Side-chain substitutions in a minibinder against a plant UDP-glycosyltransferase

Target, a UDP-glycosyltransferase domain-containing protein from flowering plants: MGEVKGVIINSFYDLETYAIDSLGTVSGYPKIYSVGPVLDLAGRANSDKSRAQQNENIMKWLDKQPARSVVFLCFGSRGTFDVDQVKEIANGLERSGHRFLWSVRPKDGSTRLDELVPEGFLERTSERGMVCGWVPQAAVLGHGSVKCFVSHCGWNSTLESFWFGVPILTWPLYAEQHLNAFSLVKELGLSVELKGYYRVSEDDLVTAEEVERGVRKVMEGECEEVRKRVEEMKQKSRRALKEGGSSAGSVKRLIEDLIEGM

Starting binder, 80 residues: MTREEYLNIALYYLDEGLRPYLTDEEYEEIREEIIEVFNDLIDDDDDDSEEAFYELMRMLRQYFRRYGYLRGPYGAIVIR

Computed backbone of the complex, before any changes:
Amino acid sequence: MGEVKGVIINSFYDLETYAIDSLGTVSGYPKIYSVGPVLDLAGRANSDKSRAQQNENIMKWLDKQPARSVVFLCFGSRGTFDVDQVKEIANGLERSGHRFLWSVRPKDGSTRLDELVPEGFLERTSERGMVCGWVPQAAVLGHGSVKCFVSHCGWNSTLESFWFGVPILTWPLYAEQHLNAFSLVKELGLSVELKGYYRVSEDDLVTAEEVERGVRKVMEGECEEVRKRVEEMKQKSRRALKEGGSSAGSVKRLIEDLIEGM
Amino acid sequence: MTREEYLNIALYYLDEGLRPYLTDEEYEEIREEIIEVFNDLIDDDDDDSEEAFYELMRMLRQYFRRYGYLRGPYGAIVIR
């Protein structure tokens, strides 16, 4: 590979302070331009015109929910669960008594949603819950009815959640997500742990009791310090992009460096 | 958790989370460092095992930023 002179990252200084400062002292490491958060708020990267009616139905359902009353569950495009895990999530959500919007994808891809969840679950929860396949995640996170986000802690989902000030209940699944969850829970105090970051076994089952407990903790006000820090991070994410912010400054510096030939 | 379990979890995160962003040489160097650092931090006191694990996780996070910024998941664009 040729010499790397710079790297543009989708993050912002107040979120990545230690990492950016530390790498800035490493001899030979390229210049870091943190220009984020860069978000697809319109959903164009994942847009599918055939989903317009489903998206409208989801947003209309959210419009009917009280402010800050809904737990949103979404695990990304590759976040699938086997039947046993789906049943534990369903049972935990039902036992919690809280409203939910749950994007669920069966591991085999062909199982119908009504066959996946416990018998009678959809009927028993029809007044306060919605289960669906795909959701317009950014639009959902921006909706005033959403109070918390059960997330695999993929980086884009994490940035979106901070942008909208929605606390994360962490449920890492693969790749870098466990490290992201560790950082969010243990280093930054920005998230509530639902599935421990150290739980890596493929046959590990997050029980209905664990789901219920995590949901109640965030929905019933037992995480005040996390909620305060998340609101502060929301403001920092917005400020980073404004004139005089760290990301705006990085863009200006990048342009100047490119003009000068780096 | 036992000392071996903590170390195995840290190595799992290297193999699962960081490996795609490393050359074979970088991987072997980091793997050896993880084992050495963990063994150097561990004595007979069980309280040291959890602190050593936490320090390994912090080290992995820094490596993940270092290589992930260049090759990976943070939406990186490299300028040459």

All structures and effects on binding described here were computed, not measured. In the starting complex, binder helix 1 lay against the target loop at Tyr197 to Val200. Helix 3 ran from target Phe182, Lys186 and Glu187, past Glu16, to a nonpolar patch around Ile9, Leu23 and Tyr29. The binder's C-terminal strand paired with the target strand at Lys5 to Ile8. Each variant was built on and compared with the best design so far, and its substitutions were kept only if predicted binding improved.

1. The first variant was Gly17Phe/Tyr69Lys/Gly75Tyr/Ile79Met. Both glycines had only grazed the target. Tyr69, in helix 3, had packed against target Ile9, Leu23 and Ile32 and hydrogen-bonded to Glu16, while Ile79 had paired with the target strand. Predicted binding was greatly reduced. The binder shifted, Lys69 found no stable partner, and Met79 lay against target Met1 to Val4 without the former backbone bonds. A charge at the nonpolar patch and altered strand pairing were both plausible causes.

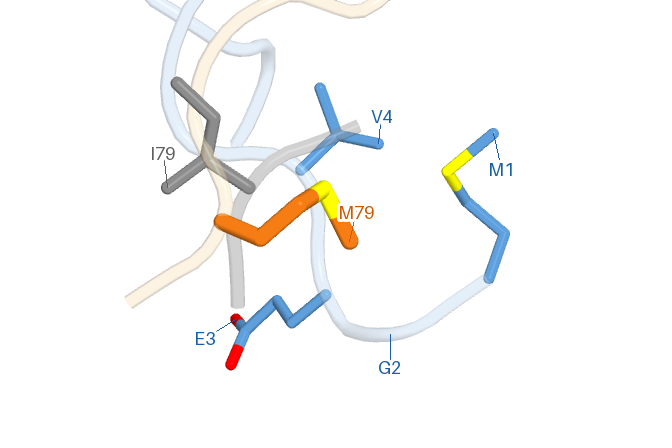
Ile79Met near target Met1 to Val4, with the old binder laid onto the new pose, the old side chain gray, the new one orange and target residues blue. These views use one predicted model apiece and draw its polar contacts as dashes; some don't hold up in repeat predictions, and the text doesn't count them.

2. In Tyr54Asp/Arg80His, the helix 3 tyrosine had rested on target Phe182 and bonded to the Lys186 backbone, whereas the terminal arginine had made little contact. Predicted binding was essentially unchanged. Asp54 formed a salt bridge with target Lys186 and a hydrogen bond to Tyr197, apparently compensating for the lost ring. His80 remained peripheral.

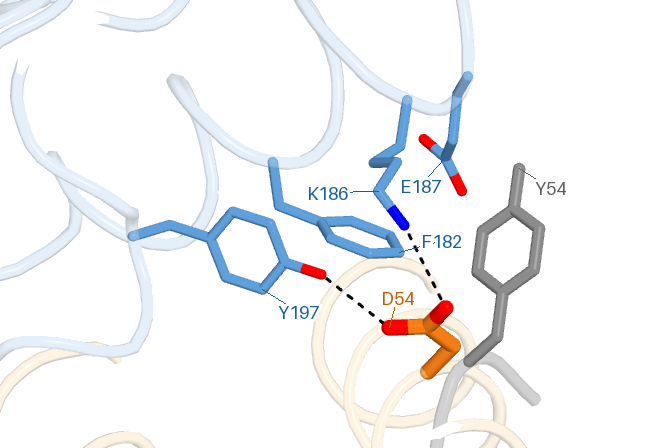
Tyr54Asp with target Phe182, Lys186, Glu187 and Tyr197.

3. Tyr13Val/Leu70Phe/Ala76Gly altered both ends of the interface. Tyr13 had contacted target His178, Leu179 and the Tyr197 loop, Leu70 had packed on Val7, Tyr29 and Pro30, and Ala76 had brushed the target strand. The variant was predicted to bind about as well as before. Val13 and Gly76 made little contact, but Phe70 retained target Tyr29 and Pro30 and reached Met1 and Val4. This packing, with new helix 3 contacts to target Leu179, may have offset the loss of Tyr13.

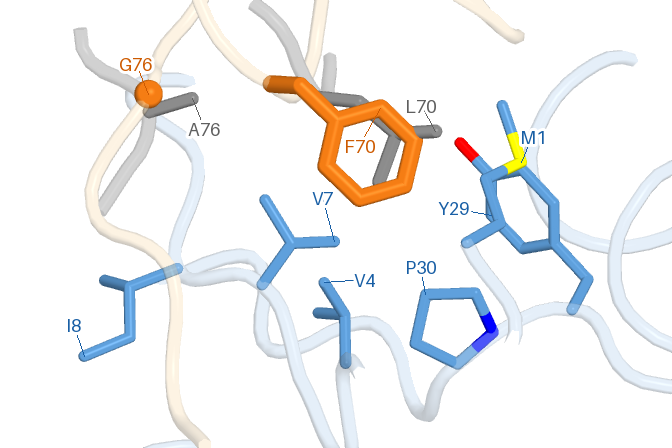
Leu70Phe and Ala76Gly with target Met1, Val4, Val7, Ile8, Tyr29 and Pro30.

4. Phe53Met/Tyr69Phe/Leu70Asn/Ile79Val came next. Phe53 had lain on target Tyr197, Tyr69 and Leu70 on the nonpolar patch, and Ile79 on Gly6, Ile8 and Met262. The substitutions were predicted to weaken binding sharply. Phe69 stayed on the patch, but Met53 scarcely reached target Tyr197, Asn70 lost Tyr29 and Pro30, and Val79 kept its backbone bonds while losing Met262. The combined loss of hydrophobic packing was the likely reason.

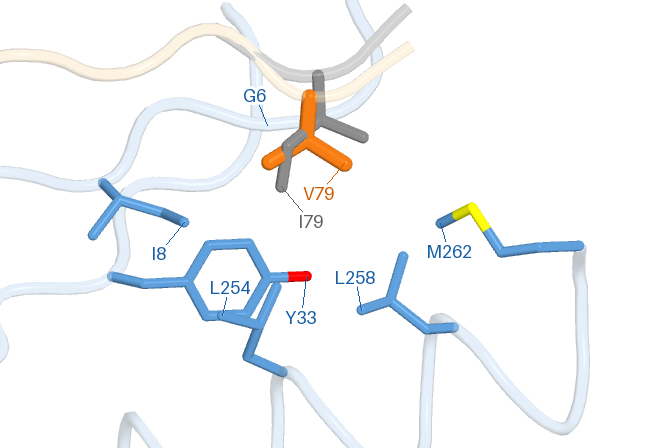
Ile79Val with target Gly6, Ile8, Tyr33, Leu254, Leu258 and Met262.

5. Leu70 was again replaced in Tyr21Phe/Leu70Asn/Pro73Tyr/Ile77Gln. Of the other residues, loop Tyr21 had grazed target Glu176, Pro73 had packed against it, and strand Ile77 had paired with Ile8. Predicted binding was reduced. Neither new aromatic residue made a lasting contact. Asn70 touched target Tyr29 and Pro30, and Gln77 preserved the pairing, but polar amides probably suited these nonpolar neighbors less well than leucine and isoleucine.

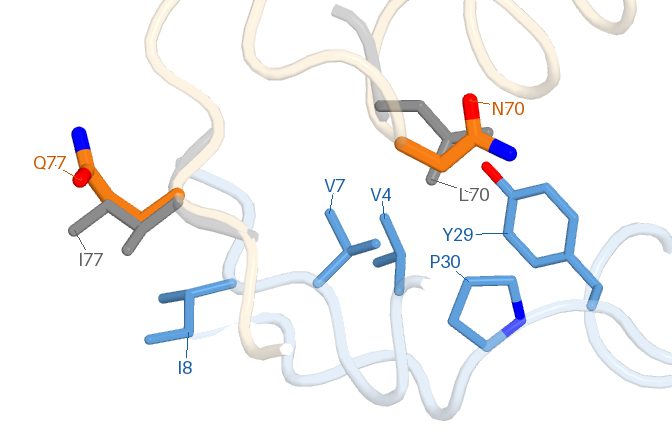
Leu70Asn and Ile77Gln with target Val4, Val7, Ile8, Tyr29 and Pro30.

6. In Ile9Thr/Arg65Leu/Tyr74Arg, helix 1 Ile9 had touched target Tyr198, helix 3 Arg65 had formed a salt bridge with Glu16, and loop Tyr74 had packed on Trp155. Predicted binding improved, making this the best design so far. Arg74 took over the bridge to target Glu16, retained Trp155 and hydrogen-bonded to Asn180. Leu65 rested on target Ala19, and Thr9 on Tyr198 and Val200. Arginine plausibly suited position 74 because it could both pack against a ring and pair with an acid, although its contribution was not isolated.

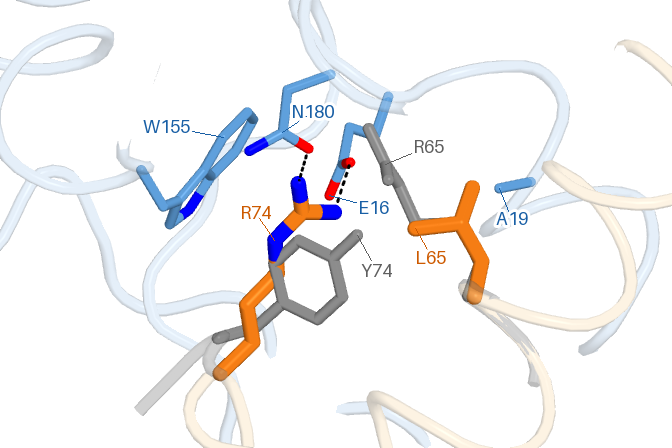
Tyr74Arg and Arg65Leu with target Glu16, Ala19, Trp155 and Asn180.

7. Leu60Trp/Arg80Tyr replaced a helix 3 leucine that had contacted target Leu179 and the loosely held terminal arginine. A large reduction in predicted binding followed. Trp60 still touched target Leu179, and Tyr80 met Met1, Gly2 and Val4, but binder Tyr13, Arg61 and Arg74 each lost an interaction. The added bulk may have disturbed neighboring contacts.

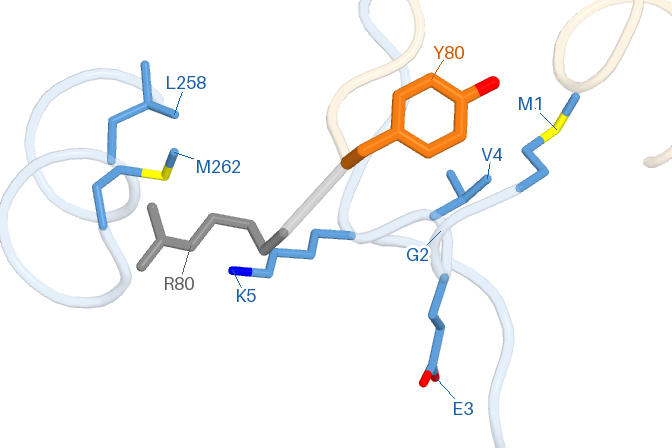
Arg80Tyr with target Met1 to Lys5, Leu258 and Met262.

8. Tyr54Asp/Arg66Lys/Tyr69Phe/Arg80His combined the pair from variant 2 with changes at the nonpolar patch. Arg66 had packed on target Leu23 and Tyr29, and Tyr69 had contacted Ile9, Leu23 and Glu16. The combination was predicted to strengthen binding and became the best design so far. Asp54 again bridged to target Lys186, His80 bonded to the Glu3 backbone, and Lys66 preserved the arginine's contacts. Phe69 packed on target Ile9, Leu23 and Ile32, while binder Arg61 gained a bridge to target Glu16. With arginines serving that acid, the tyrosine hydroxyl may have been dispensable.

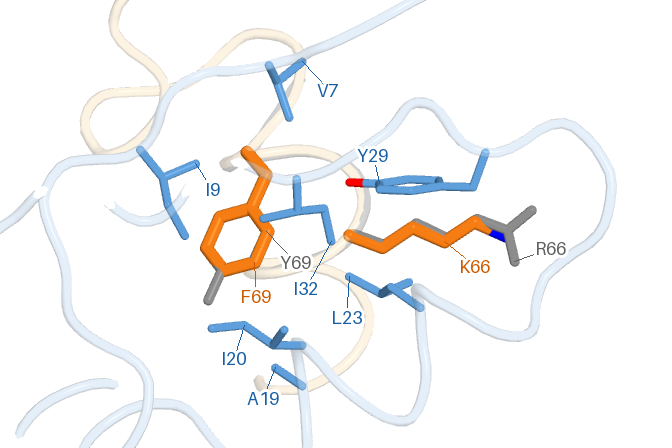
Tyr69Phe and Arg66Lys with target Val7, Ile9, Ala19, Ile20, Leu23, Tyr29 and Ile32.

9. Gly17Ala/Gln62Leu changed a helix 1 glycine near target Ala175 and Glu176 and a helix 3 glutamine lying on Tyr18. Predicted binding improved, and both were carried forward. Ala17 packed on target Glu176, and Leu62 covered Tyr18 and Ala19. Added nonpolar contact, perhaps with alanine's greater helix propensity, apparently outweighed the hydrogen bonds that Arg74 lost to target Asn10 and Asn180.

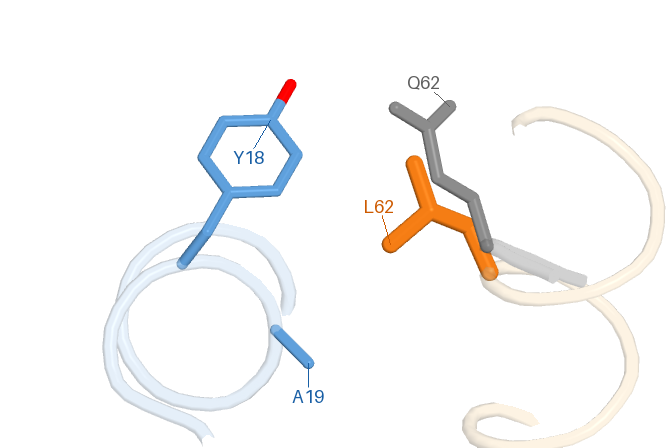
Gln62Leu with target Tyr18 and Ala19.

10. In Asp54Glu/Phe69Leu/Leu70Val/Gly75Asp, Asp54 had engaged target Lys186 and Tyr197, Phe69 and Leu70 had covered the nonpolar patch, and Gly75 had lain near Ile8. Predicted binding was reduced. Glu54 kept the salt bridge but lost the bond to target Tyr197. Leu69 retained only target Ile9, Val70 made marginal contact, and Asp75 had no steady partner. Binder Ala76 also lost its backbone bond to target Ile8. The smaller side chains at 69 and 70 probably left the patch underpacked.

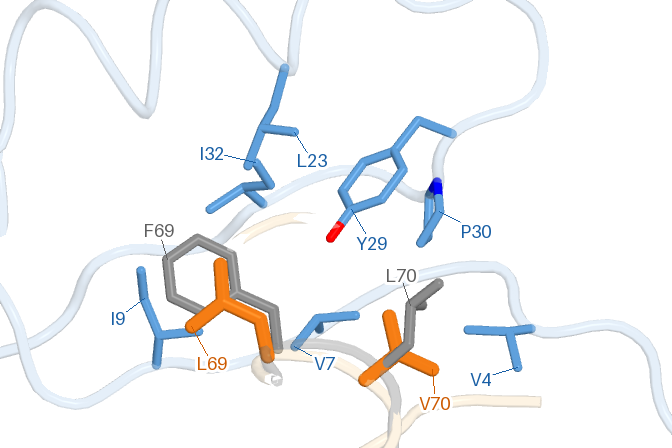
Phe69Leu and Leu70Val with target Val4, Val7, Ile9, Leu23, Tyr29, Pro30 and Ile32.

11. Arg61Asn/Lys66Leu/Arg74Gln removed three positive charges. Both arginines had bridged to target Glu16, and Lys66 had lain along Leu23 and Tyr29. The variant was predicted to weaken binding. Asn61 bonded to the target Leu179 backbone, Gln74 only brushed Trp155 and Asn156, and Leu66 kept just its backbone bond to Tyr29. Leaving target Glu16 without either salt bridge was a likely cause.

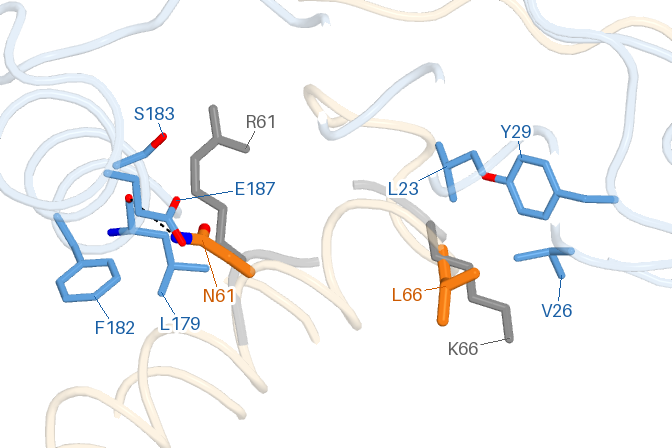
Arg61Asn and Lys66Leu with target Leu23, Val26, Tyr29, Leu179, Phe182, Ser183 and Glu187.

12. In Phe53Tyr/Leu60His/Val78Gln/His80Trp, the original residues had contacted target Tyr197 and Tyr198, Leu179, Val4 and the Glu3 backbone, respectively. Predicted binding fell steeply. The first three replacements kept their partners, but Trp80 lost the bond to target Glu3, and binder Ala76 lost its bond to Ile8. Polar groups at nonpolar contacts may have been costly, though the contacts alone did not explain so large an effect.

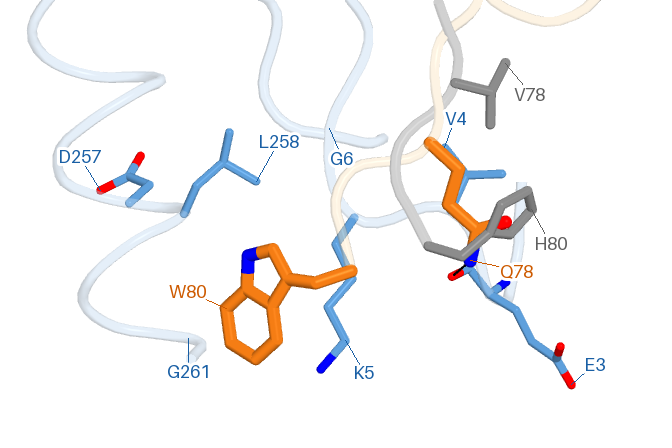
His80Trp and Val78Gln with target Glu3 to Gly6, Asp257, Leu258 and Gly261.

13. Ala17Met/His80Ala lengthened the residue beside target Glu176 and shortened the one bonded to Glu3. There was no appreciable change in predicted binding. Met17 reached target Ala175, His178 and Leu179, while Ala80 bonded to Glu3 through its backbone and the strand pairing grew. These gains were perhaps balanced by binder Glu16 and Leu60 losing contact with target Ala175 and Leu179, respectively.

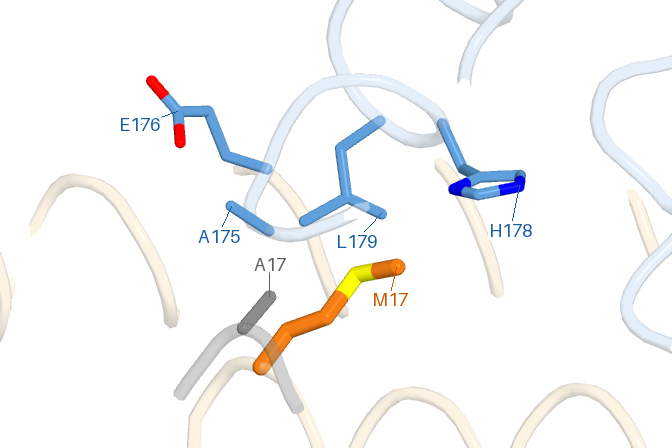
Ala17Met with target Ala175, Glu176, His178 and Leu179.

14. Arg58Met/Arg61Lys replaced helix 3 residues that had bridged to target Glu187 and Glu16, respectively. Predicted binding remained about the same. Met58 packed on target Tyr18, Phe182 and Glu187, while Lys61 kept the hydrogen bond to Ser183 and took over the Glu187 bridge. With Arg74 still available to target Glu16, both acids could retain a partner, which may explain the tolerance.

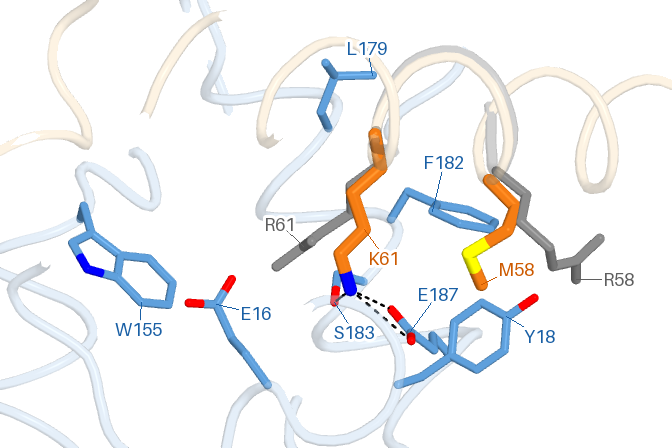
Arg61Lys and Arg58Met with target Glu16, Tyr18, Trp155, Leu179, Phe182, Ser183 and Glu187.

15. Asp54Tyr/Leu70Arg restored tyrosine opposite target Lys186 and replaced the leucine packed on Val4, Tyr29 and Pro30. Predicted binding was greatly reduced. Tyr54 packed on target Phe182 and Lys186 without a salt bridge, and Arg70 retained only Tyr29. Binder Phe69 lost target Ile32, and Ala76 lost its strand bond. Since tyrosine and aspartate had seemed comparable in variant 2, the charge at position 70 was the likelier cause.

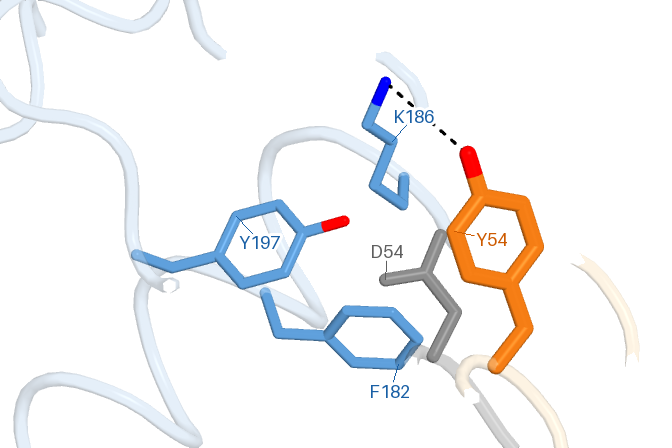
Asp54Tyr with target Phe182, Lys186 and Tyr197.

16. Leu70Ile/Gly75Ile/His80Asp changed the same leucine, the loop glycine near target Ile8 and Ile9, and the histidine bonded to Glu3. These substitutions were predicted to weaken binding. Ile70 kept target Tyr29 and Pro30 but exchanged Val4 for Met1, Ile75 made little contact, and Asp80 lost the hydrogen bond. Branching at position 75 may have strained the loop, and Asp80 may have been repelled by target Glu3.

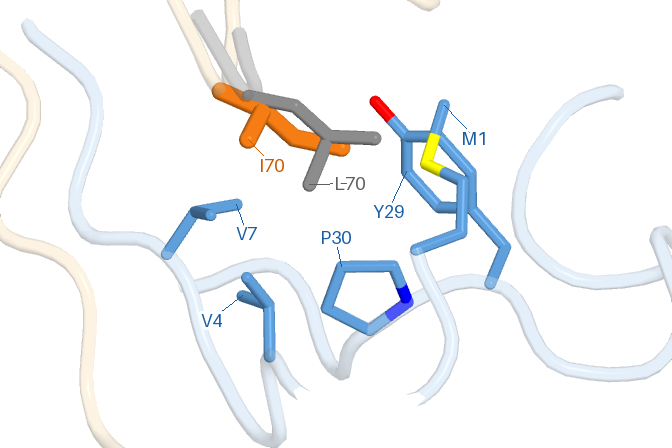
Leu70Ile with target Met1, Val4, Val7, Tyr29 and Pro30.

The best design overall was variant 9, which accumulated Ile9Thr/Gly17Ala/Tyr54Asp/Gln62Leu/Arg65Leu/Arg66Lys/Tyr69Phe/Tyr74Arg/Arg80His. Its interface was modelled with confidence, and its predicted binding was far stronger than that of the starting binder.

Final binder: MTREEYLNTALYYLDEALRPYLTDEEYEEIREEIIEVFNDLIDDDDDDSEEAFDELMRMLRLYFLKYGFLRGPRGAIVIH

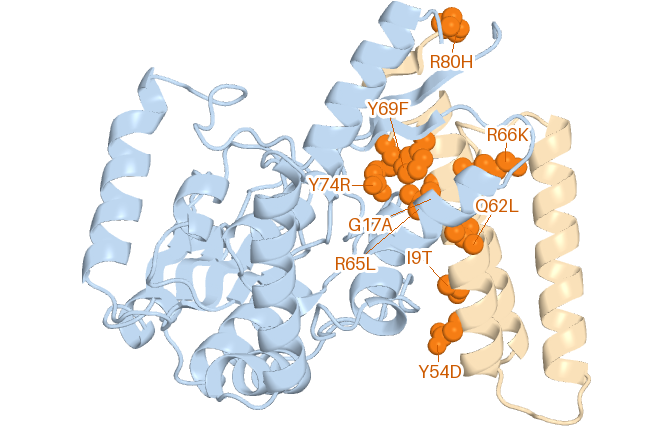
The final complex, with the target pale blue, the binder pale orange and side chains that differ from the start as orange spheres.

Because substitutions were made in groups, preferences at single positions remain inferences. The predictions favor large nonpolar binder residues on the target patch formed by Val4, Ile9, Leu23, Tyr29, Pro30 and Ile32: phenylalanine at 69, and leucine or possibly phenylalanine at 70. They also favor Leu62 over target Tyr18 and Ala19, Leu60 against Leu179, Phe53 against Tyr197, and alanine or methionine at 17. Charged groups are best matched to the target's own, with Arg74 facing Glu16, arginine or lysine at 61 near Glu16 and Glu187, and Asp54 facing Lys186. The binder's terminal strand should keep its backbone pairing with target Lys5 to Ile8, with isoleucine at 77 and 79.

The predictions argue against charged or smaller residues at binder positions 69 and 70, and against removing both positive partners of target Glu16. Replacements of Leu60, Gly75 or Ile79, and tyrosine or tryptophan at position 80, appeared only in variants with weaker predicted binding and are best avoided.